# Reading a nanobody interface: replacements against a transcription activator

The target is the protein called Activator of middle period transcription; the chain used here may be just one domain of it. The binder is a nanobody, a single antibody domain that usually meets its target through three loops, CDR1, CDR2 and CDR3. Every structure and every binding outcome below comes from a structure prediction model, and none was measured in a laboratory.

Target: MSKITYIIKASEDALNEKTASILVHIIKHNFITSGEVREALSEQFSAAVVNSNIGVLIKKGFIENLVTD

Starting design: QVQLQESGGGLVQPGGSLRLSCAASGRISRNAVMSWFRQAPGKEREFVAVANWGRDSPFYADSVQGRFTVSRDDAKNTVYLQMNSLKPEDTAVYYCAILNTISSSEARLYWGQGTQVTVSS

Predicted complex (target, then binder):
């Protein structure tokens, strides 16, 4: 079963504080999955907020999905 | 704007050591996250190490755990990467990165230009 994790990419776009804090969590936790991010931040952000901000990070070029076995 | 300057790269034999420095200029938040990444030819840029956020401990990629040590000097806005027991697989351009949190509505990720590390006999 493939595992989806995030790789940090070079981007200089601006982020708001919520999006930046999610990026900090991903930076600190190499190869973290979307489910692990949602669980780790569940006291701070809803799943919908986490999912939306991961989408923003991908679209702005800060992270990229890595599929591993 | 923030400018980053890496230094300390070079050519070293396997088993050797190097110390990289990354000096940041400009206005830096006390809560900024400073980290190291690397990119080998033909590969994606990968995480190496992060200097703590506030009082958190440093965190390392599995491939460098126990061999590399990151530290930061907040007074100088400088992060260091001590690399010991270097292997050919560590050959890459090493980048420092800073996520600078300017306000509640603005943070930016800045990248240095990189410093080449080559581990070869």
């Amino acid at each position: 079963m493939s595992k989806i994790t995030y790789i940090i990419k070079a981007s200089e776009d601006a982020l708001n504080e919520k999006t930046a804090s999610i990026l900090v969590h991903i930076i600190k936790h190499n190869f973290i999955t979307s489910g692990e991010v949602r669980e780790a931040l569940s006291e701070q952000f809803s799943a919908a907020v986490v999912n939306s901000n991961i989408g923003v990070l991908i679209k702005k070029g800060f992270i990229e999905n890595l599929v591993t076995d | 704007q923030v400018q980053l300057q890496e230094s300390g790269g070079g050519l070293v034999q396997p088993g050797g050591s190097l110390r990289l420095s990354c000096a940041a200029s400009g206005r830096i938040s006390r809560n900024a996250v400073m980290s190291w990444f690397r990119q080998a030819p033909g590969k994606e840029r990968e995480f190496v190490a992060v200097a703590n956020w506030g009082r958190d401990s440093p965190f390392y990629a599995d491939s460098v755990q126990g061999r590399f040590t990151v530290s930061r000097d907040d007074a100088k806005n400088t992060v260091y990467l001590q690399m010991n027991s270097l292997k050919p697989e560590d050959t890459a351009v090493y980048y420092c990165a800073i996520l600078n949190t300017i306000s509640s509505s603005e943070a930016r990720l800045y990248w240095g230009q990189g410093t080449q590390v080559t581990v070869s006999s």

Residues are numbered sequentially along each chain shown, not by an antibody scheme. The starting design has no settled placement on the target: the model does not commit to one way of docking it, so no contact can yet be assigned to any loop. Each trial makes one or more replacements in the best design so far. Try guessing the result before reading on.

## Trial 1: S104->R/A107->D/L109->Y

All three positions lie in the binder's CDR3. The replacements bring a positive charge to 104, a negative charge to 107 and a larger, polar-edged aromatic ring to 109. The old residues have no contacts we can read.

Variant S104->R/A107->D/L109->Y -> predicted affinity: loss. The starting design stays the best design so far. The variant has no settled placement either, so contacts cannot explain the result.

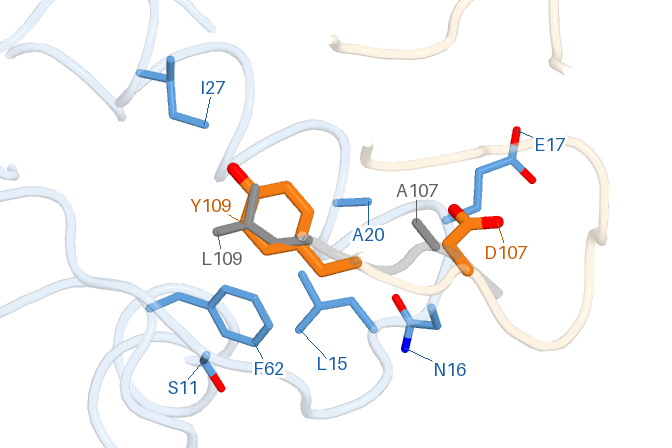
Close-up of A107->D and L109->Y with target residues S11, L15, N16, E17, A20, I27 and F62; the old side chains are gray, the new ones orange and the target's residues blue. Here and below, any dashes link polar atoms that lie close in one sampled model; some don't hold up in repeat predictions, and the text doesn't count them.

## Trial 2: D56->T/R108->H

D56 is in CDR2 and R108 in CDR3. Threonine removes a negative charge; histidine is shorter than arginine and less reliably charged. Again, the old residues have no dependable contacts.

Introduced into the best design so far, D56->T/R108->H produces a predicted loss in binding to the target, and is not carried forward. With no reliable interface before or after, the cause stays open.

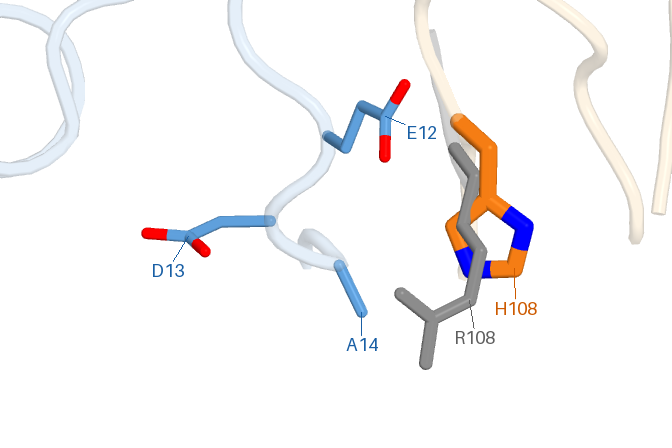
Close-up of R108->H with target residues E12, D13 and A14.

## Trial 3: S104->D/L109->I

Both positions are in CDR3. Position 104 receives a negative charge, while 109 exchanges leucine for its isomer isoleucine, equally greasy but branched closer to the backbone. Neither old residue has a readable contact.

The entry S104->D/L109->I is, by prediction, a regression from the best design so far, which stays unchanged. The model still finds no settled placement, so the contacts are silent on why.

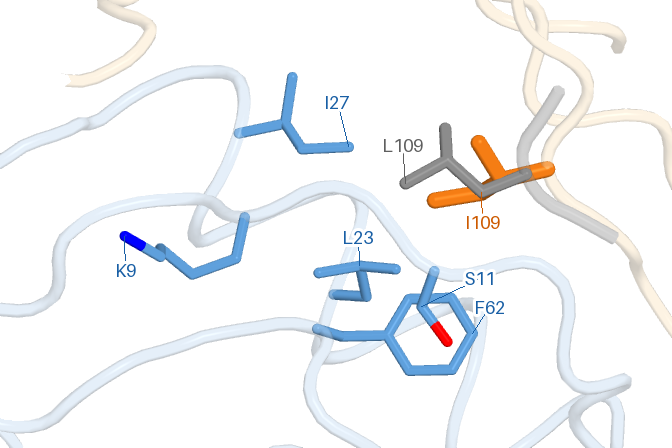
Close-up of L109->I with target residues K9, S11, L23, I27 and F62.

## Trial 4: S105->G/A107->F

Here CDR3 loses a side chain at 105 and gains a large aromatic one at 107. Neither S105 nor A107 has an assignable contact beforehand.

With the best design so far as reference, the binder's predicted affinity increases following S105->G/A107->F, and both replacements are kept. Now G105 shares a backbone-to-backbone hydrogen bond with target E17. F107 forms another with target L15, and its ring rests against N16, E17 and A20. The ring's broad apolar surface probably helps, but the two replacements arrive together and neither can claim the gain.

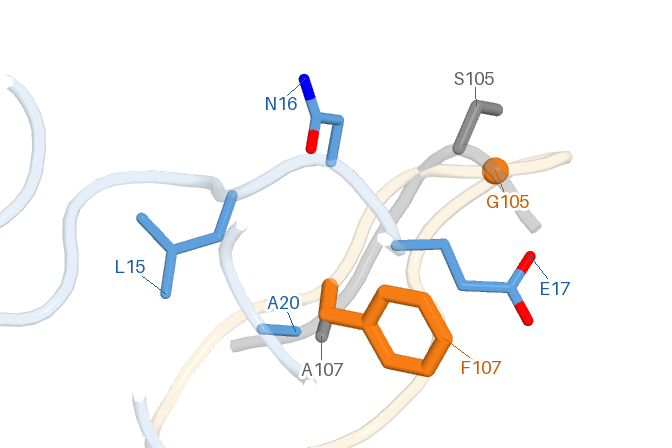
Close-up of A107->F and S105->G with target residues L15, N16, E17 and A20.

## Trial 5: G105->P/E106->A

These are neighbors in CDR3. G105 holds the backbone bond to target E17, and E106 lies against target A14. Proline stiffens the chain; alanine trims a charged side chain to a stub.

Variant G105->P/E106->A -> predicted affinity: loss. G105 and E106 remain. Both contacts disappear and the placement is no longer settled. Proline's rigid ring may be a poor fit where the backbone itself does the bonding, though E106->A could share the blame.

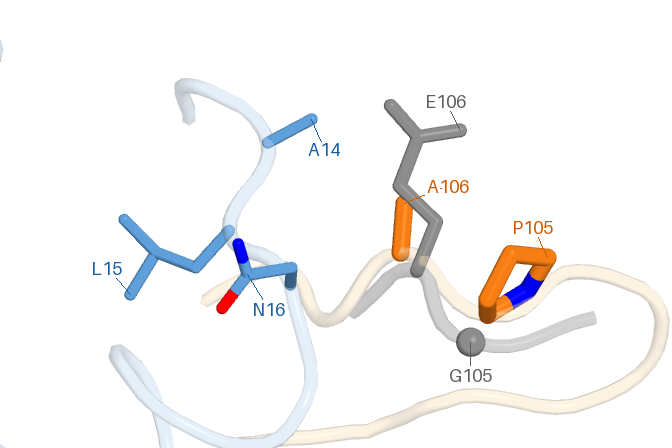
Close-up of G105->P and E106->A with target residues A14, L15 and N16.

## Trial 6: L109->M

L109, in CDR3, sits against target F62. Methionine is also apolar, but longer, unbranched and more flexible.

Introduced alone into the best design so far, L109->M produces a predicted gain in binding to the target, and M109 is carried forward. Its contacts are light but widely spread, reaching S11, E12, D13, L23, I27 and F62. Nearby, the binder's W111 side chain gains a hydrogen bond to the backbone of S11. Methionine's flexibility plausibly lets it adapt to this mixed surface.

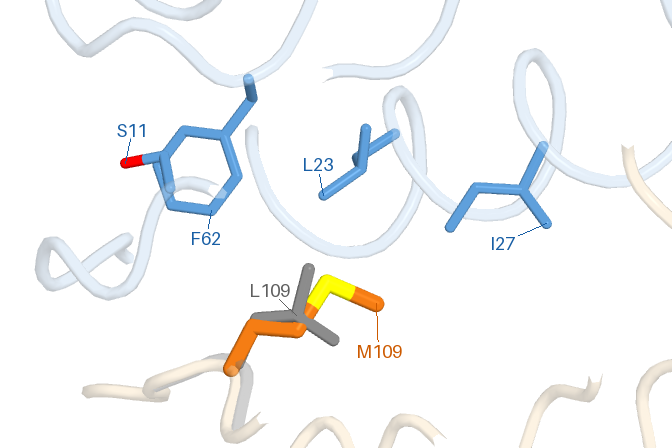
Close-up of L109->M with target residues S11, L23, I27 and F62.

## Trial 7: L99->R/F107->I/R108->Y

Three CDR3 residues change. L99 lightly meets target A20 and V24. F107 bonds to L15 through its backbone and covers E17 and A20. R108 lies along E12, and its side chain hydrogen-bonds to that residue's backbone.

The entry L99->R/F107->I/R108->Y is a large predicted regression from the best design so far, which is retained. None of the three new residues has a dependable contact. A charged arginine beside apolar A20 and V24 is one likely cost, but the replacements cannot be separated.

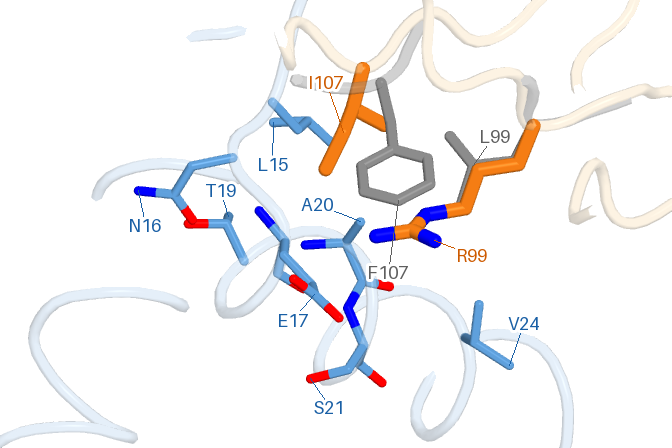
Close-up of F107->I and L99->R, with the variant laid onto the earlier design's pose, and target residues L15, N16, E17, T19, A20, S21 and V24.

## Trial 8: F107->A/M109->L

F107 still covers target E17 and A20 and bonds to L15. M109 spreads lightly from S11 to F62. Alanine strips the ring from 107, while leucine returns 109 to its earlier residue.

Following F107->A/M109->L, the binder's predicted affinity decreases sharply relative to the best design so far. F107 and M109 stay. The settled placement is lost along with both sets of contacts. Alanine offers little apolar surface in place of the ring, and the return to leucine reverses a replacement that helped on its own.

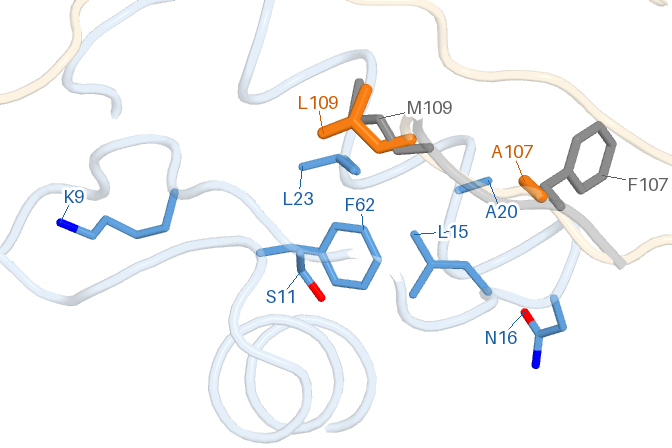
Close-up of F107->A and M109->L with target residues K9, S11, L15, N16, A20, L23 and F62.

## Trial 9: L99->Y/R108->A/Y110->H

All three are in CDR3. L99 brushes target A20 and V24, R108 bonds to the backbone of E12 and lies against it, and Y110 makes slight contact with E12.

Variant L99->Y/R108->A/Y110->H -> predicted affinity: large loss. The best design so far is unchanged. No reliable contact survives at these positions. Alanine can supply neither arginine's charge beside acidic E12 nor its side-chain hydrogen bond, a probable part of the damage.

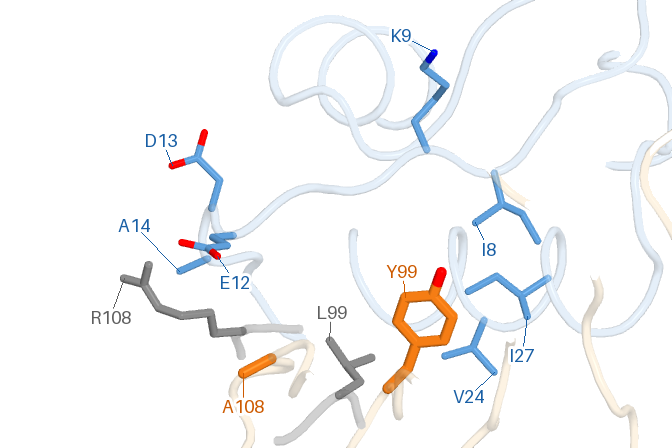
Close-up of L99->Y and R108->A with target residues I8, K9, E12, D13, A14, V24 and I27.

## Trial 10: S35->A/F59->L/F107->I

This set spans CDR1, CDR2 and CDR3. S35 has no lasting target contact, F59 lies against target K28, and F107 keeps its place by L15, E17 and A20. Two aromatic rings become aliphatic chains.

Introduced into the best design so far, S35->A/F59->L/F107->I produces a predicted loss in binding to the target and is set aside. Yet L59 still meets K28, and I107 keeps every contact F107 had. The changes appear nearby: G105 loses its bond to E17, W111 loses its bond to S11, and R108 leans on A14 instead of E12. Those lost bonds may matter, but no single replacement can be blamed.

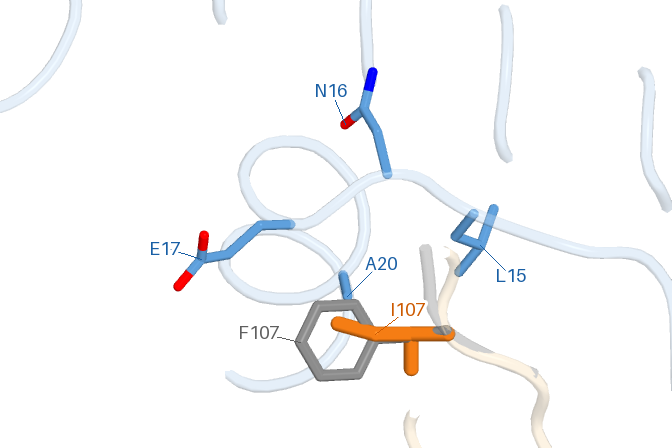
Close-up of F107->I with target residues L15, N16, E17 and A20.

## Trial 11: L99->F/I102->L/G105->P

In CDR3, L99 lightly touches target A20 and V24, I102 grazes A14, and G105 bonds to E17. The replacements add a ring, swap one aliphatic isomer for another, and bring in proline.

The entry L99->F/I102->L/G105->P is a predicted regression from the best design so far, which stands. F99 makes fuller contact, with L15, A20, L23 and V24, but L102 has no steady partner and P105 only grazes L15. The whole binder shifts: framework residues F37 and F47 leave I27, and E44 leaves I7. Extra apolar contact at 99 apparently does not repay these losses.

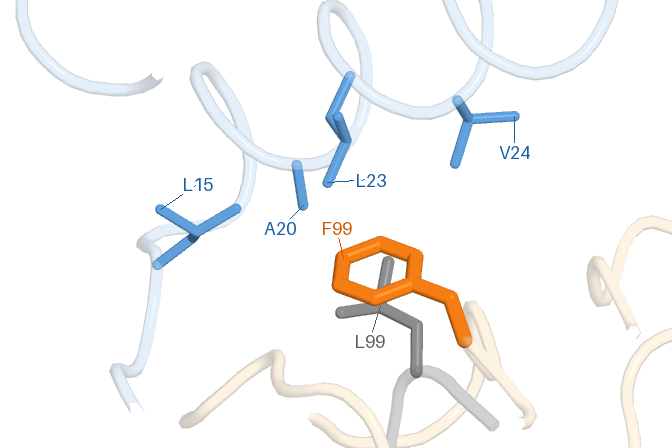
Close-up of L99->F with target residues L15, A20, L23 and V24.

## Trial 12: F107->L/R108->L

Two adjacent CDR3 residues become leucine. F107 covers target E17 and A20, and R108 bonds to the backbone of E12.

Following F107->L/R108->L, predicted affinity falls far below that of the best design so far, so F107 and R108 remain. Neither leucine has a dependable contact. Leucine keeps some grease at 107 but lacks the ring, and at 108 it has neither charge nor hydrogen-bonding ability; either change could contribute.

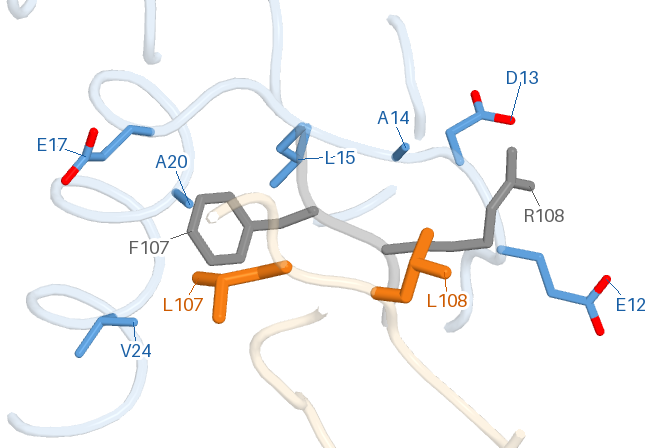
Close-up of F107->L and R108->L with target residues E12, D13, A14, L15, E17, A20 and V24.

## Trial 13: E106->A

E106, in CDR3, lies against target A14. This time alanine arrives there alone.

Variant E106->A -> predicted affinity: loss. E106 stays. A106 makes only slight contact with L15 and N16, and neighboring G105 loses its backbone bond to E17. Alanine's small side chain probably covers too little of the target.

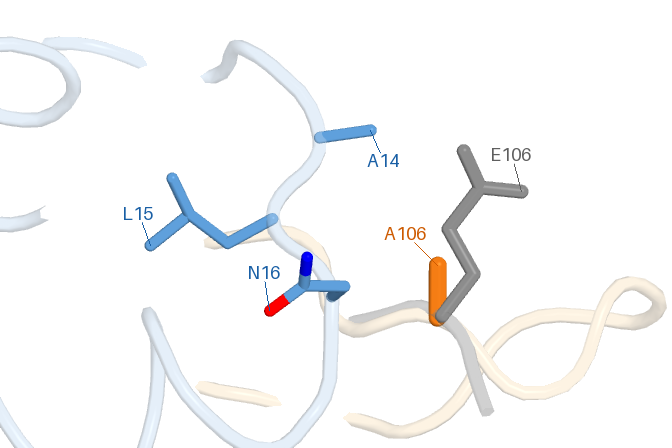
Close-up of E106->A with target residues A14, L15 and N16.

## Trial 14: F59->W/E106->W

F59, in CDR2, rests on target K28, and E106, in CDR3, on A14. Both become tryptophan, the largest side chain, mostly apolar but able to hydrogen-bond.

Introduced into the best design so far, F59->W/E106->W produces a predicted gain in binding to the target, and both tryptophans are carried forward. The W59 side chain bonds to the backbone of K28 and covers K28 and H29. W106 spans A14, L15 and N16. Greater aromatic surface likely helps, though the share owed to each is unknown.

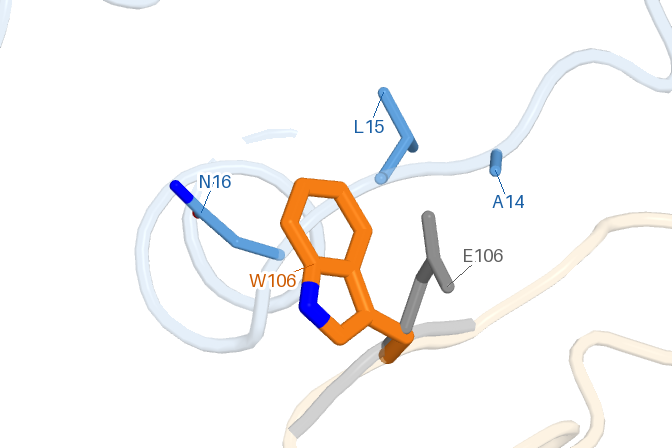
Close-up of E106->W with target residues A14, L15 and N16.

## Trial 15: G105->S/M109->L

In CDR3, G105 bonds to target E17 through its backbone, and M109 reaches lightly across S11, E12, D13, L23, I27 and F62. Serine adds a small polar side chain; leucine is shorter than methionine.

The entry G105->S/M109->L is a large predicted regression from the best design so far, which is kept. S105 retains the bond to E17, but L109 contacts only F62. W111 loses both its side-chain bond to the backbone of S11 and its own backbone's bond to E12. Leucine's narrower reach may be involved; serine's part is not isolated.

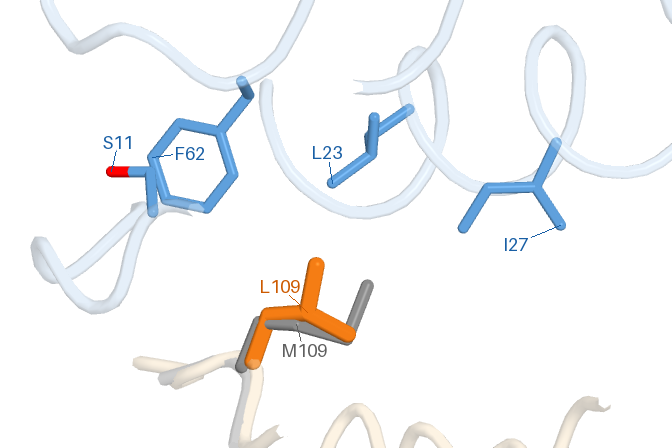
Close-up of M109->L with target residues S11, L23, I27 and F62.

## Trial 16: M109->K

M109 keeps its light, wide contacts. Lysine is similarly long and flexible, but ends in a positive charge.

Following M109->K, the binder's predicted affinity decreases greatly against the best design so far, and M109 remains. K109 still lies against F62, but its other contacts are gone. A charge is probably costly near apolar L23, I27 and F62.

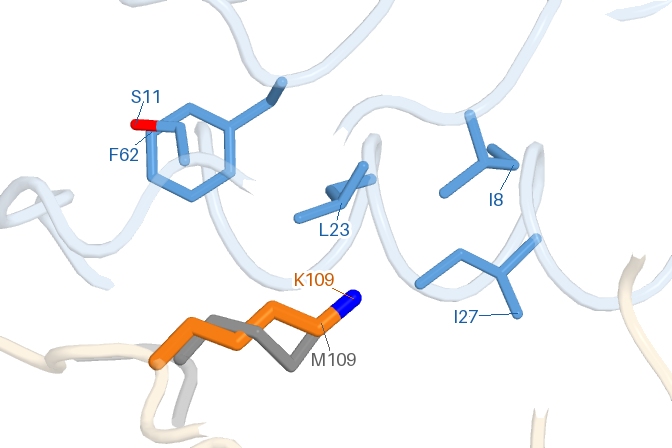
Close-up of M109->K with target residues I8, S11, L23, I27 and F62.

## Trial 17: S35->P/N52->Y

S35 is in CDR1 and N52 in CDR2; neither has a steady target contact. Proline is less polar than serine, and tyrosine brings a ring with a hydroxyl group.

Variant S35->P/N52->Y -> predicted affinity: gain. Both replacements are carried forward. P35 lightly meets I27, Y52 hydrogen-bonds to K28, and M109 now rests more firmly on I27, while V50 leaves K28. The new contacts plausibly outweigh the lost one, with credit shared between the two.

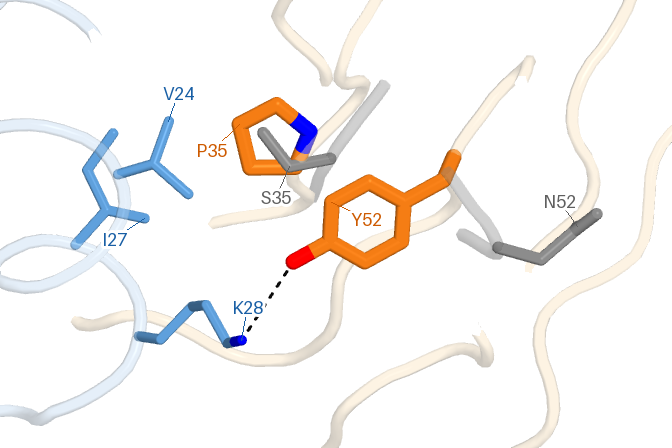
Close-up of N52->Y and S35->P with target residues V24, I27 and K28.

## Trial 18: W106->L/M109->L

W106 covers target A14, L15 and N16, and M109 sits on I27 and F62. Both CDR3 residues become leucine.

Introduced into the best design so far, W106->L/M109->L produces a predicted loss in binding to the target, so W106 and M109 stay. L106 only grazes L15 and N16, and L109 keeps F62 alone. P35 firms up on I27 and V50 returns to K28, but W111 loses its bonds to S11 and E12. Leucine's smaller surface at 106 is a likely factor, not a proven one.

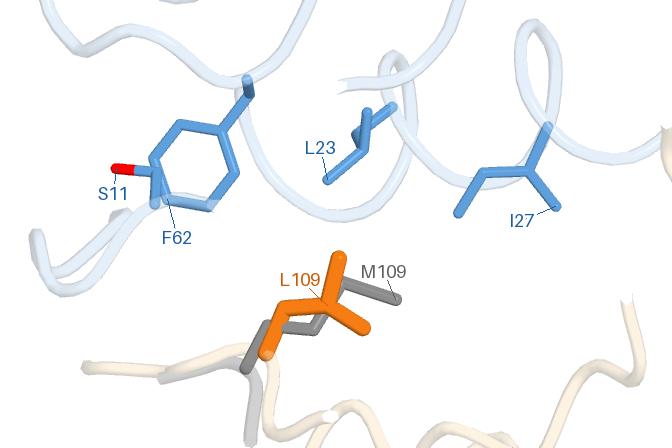
Close-up of M109->L with target residues S11, L23, I27 and F62.

## Trial 19: V33->M/Y52->Q/S103->G

V33, in CDR1, lies against target V24. Y52, in CDR2, bonds to K28, and S103, in CDR3, has no steady contact. Methionine lengthens an apolar side chain, glutamine replaces a ring with a polar chain, and glycine removes a side chain.

The entry V33->M/Y52->Q/S103->G is a predicted improvement on the best design so far, and all three are kept. M33 now covers V24, I27 and K28. Q52 loses the bond to K28, and G103 still touches nothing steadily. Methionine's longer reach is the likeliest help visible in the contacts, but the replacements were not tested apart.

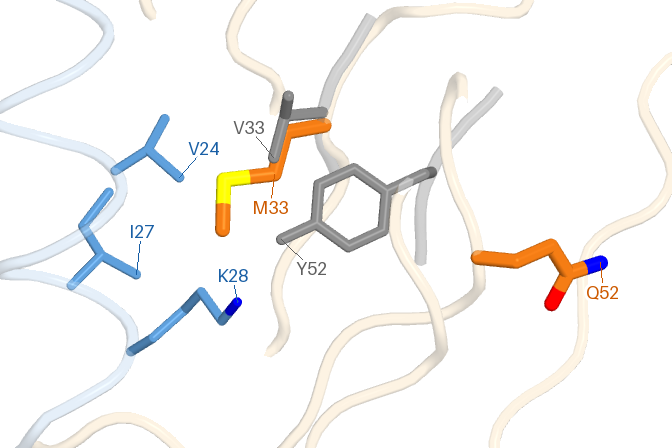
Close-up of V33->M and Y52->Q with target residues V24, I27 and K28.

## The best design overall

The design from Trial 19 is the overall best, with a predicted affinity far above the starting design's and a well-defined modelled interface.

Final design: QVQLQESGGGLVQPGGSLRLSCAASGRISRNAMMPWFRQAPGKEREFVAVAQWGRDSPWYADSVQGRFTVSRDDAKNTVYLQMNSLKPEDTAVYYCAILNTIGSGWFRMYWGQGTQVTVSS

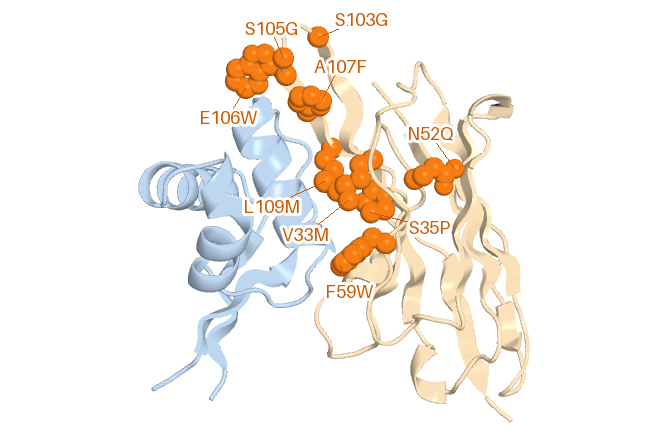
The whole final complex, with the target pale blue, the binder pale orange and the side chains that differ from the starting design shown as orange spheres.

## What this target wants from a binder

The predictions favor a CDR3 that lies along target residues S11 to A20 and reaches I27. At 105 they favor glycine, whose backbone bonds to E17: proline appears only in losing sets, and serine loses in company despite keeping that bond. At 106 they favor a broad aromatic side chain. Alanine alone is worse than glutamate there, and tryptophan arrives in a winning pair. At 107, phenylalanine suits L15, E17 and A20; alanine, leucine and isoleucine all sit in losing sets, though isoleucine can keep the same contacts.

At 108 the predictions favor arginine, which bonds to the backbone of E12. Every substitute loses, but always in company. The clearest lesson is at 109: methionine beats leucine in a direct swap, and lysine is much worse. Keep this spot apolar, long and flexible. L99 is best left alone, since arginine, tyrosine and phenylalanine all appear in losing sets.

Around K28, the predictions favor tryptophan at 59 and methionine at 33, each credited only as part of a set. Position 52 stays open, because tyrosine and then glutamine both arrive with gains. The framework matters too: F37 and F47 rest on I27, E44 meets I7, and W111 bonds to S11 and E12. Avoid replacements that disturb these supports, small side chains where broad cover is needed, and charge in the apolar patch around L23, I27 and F62.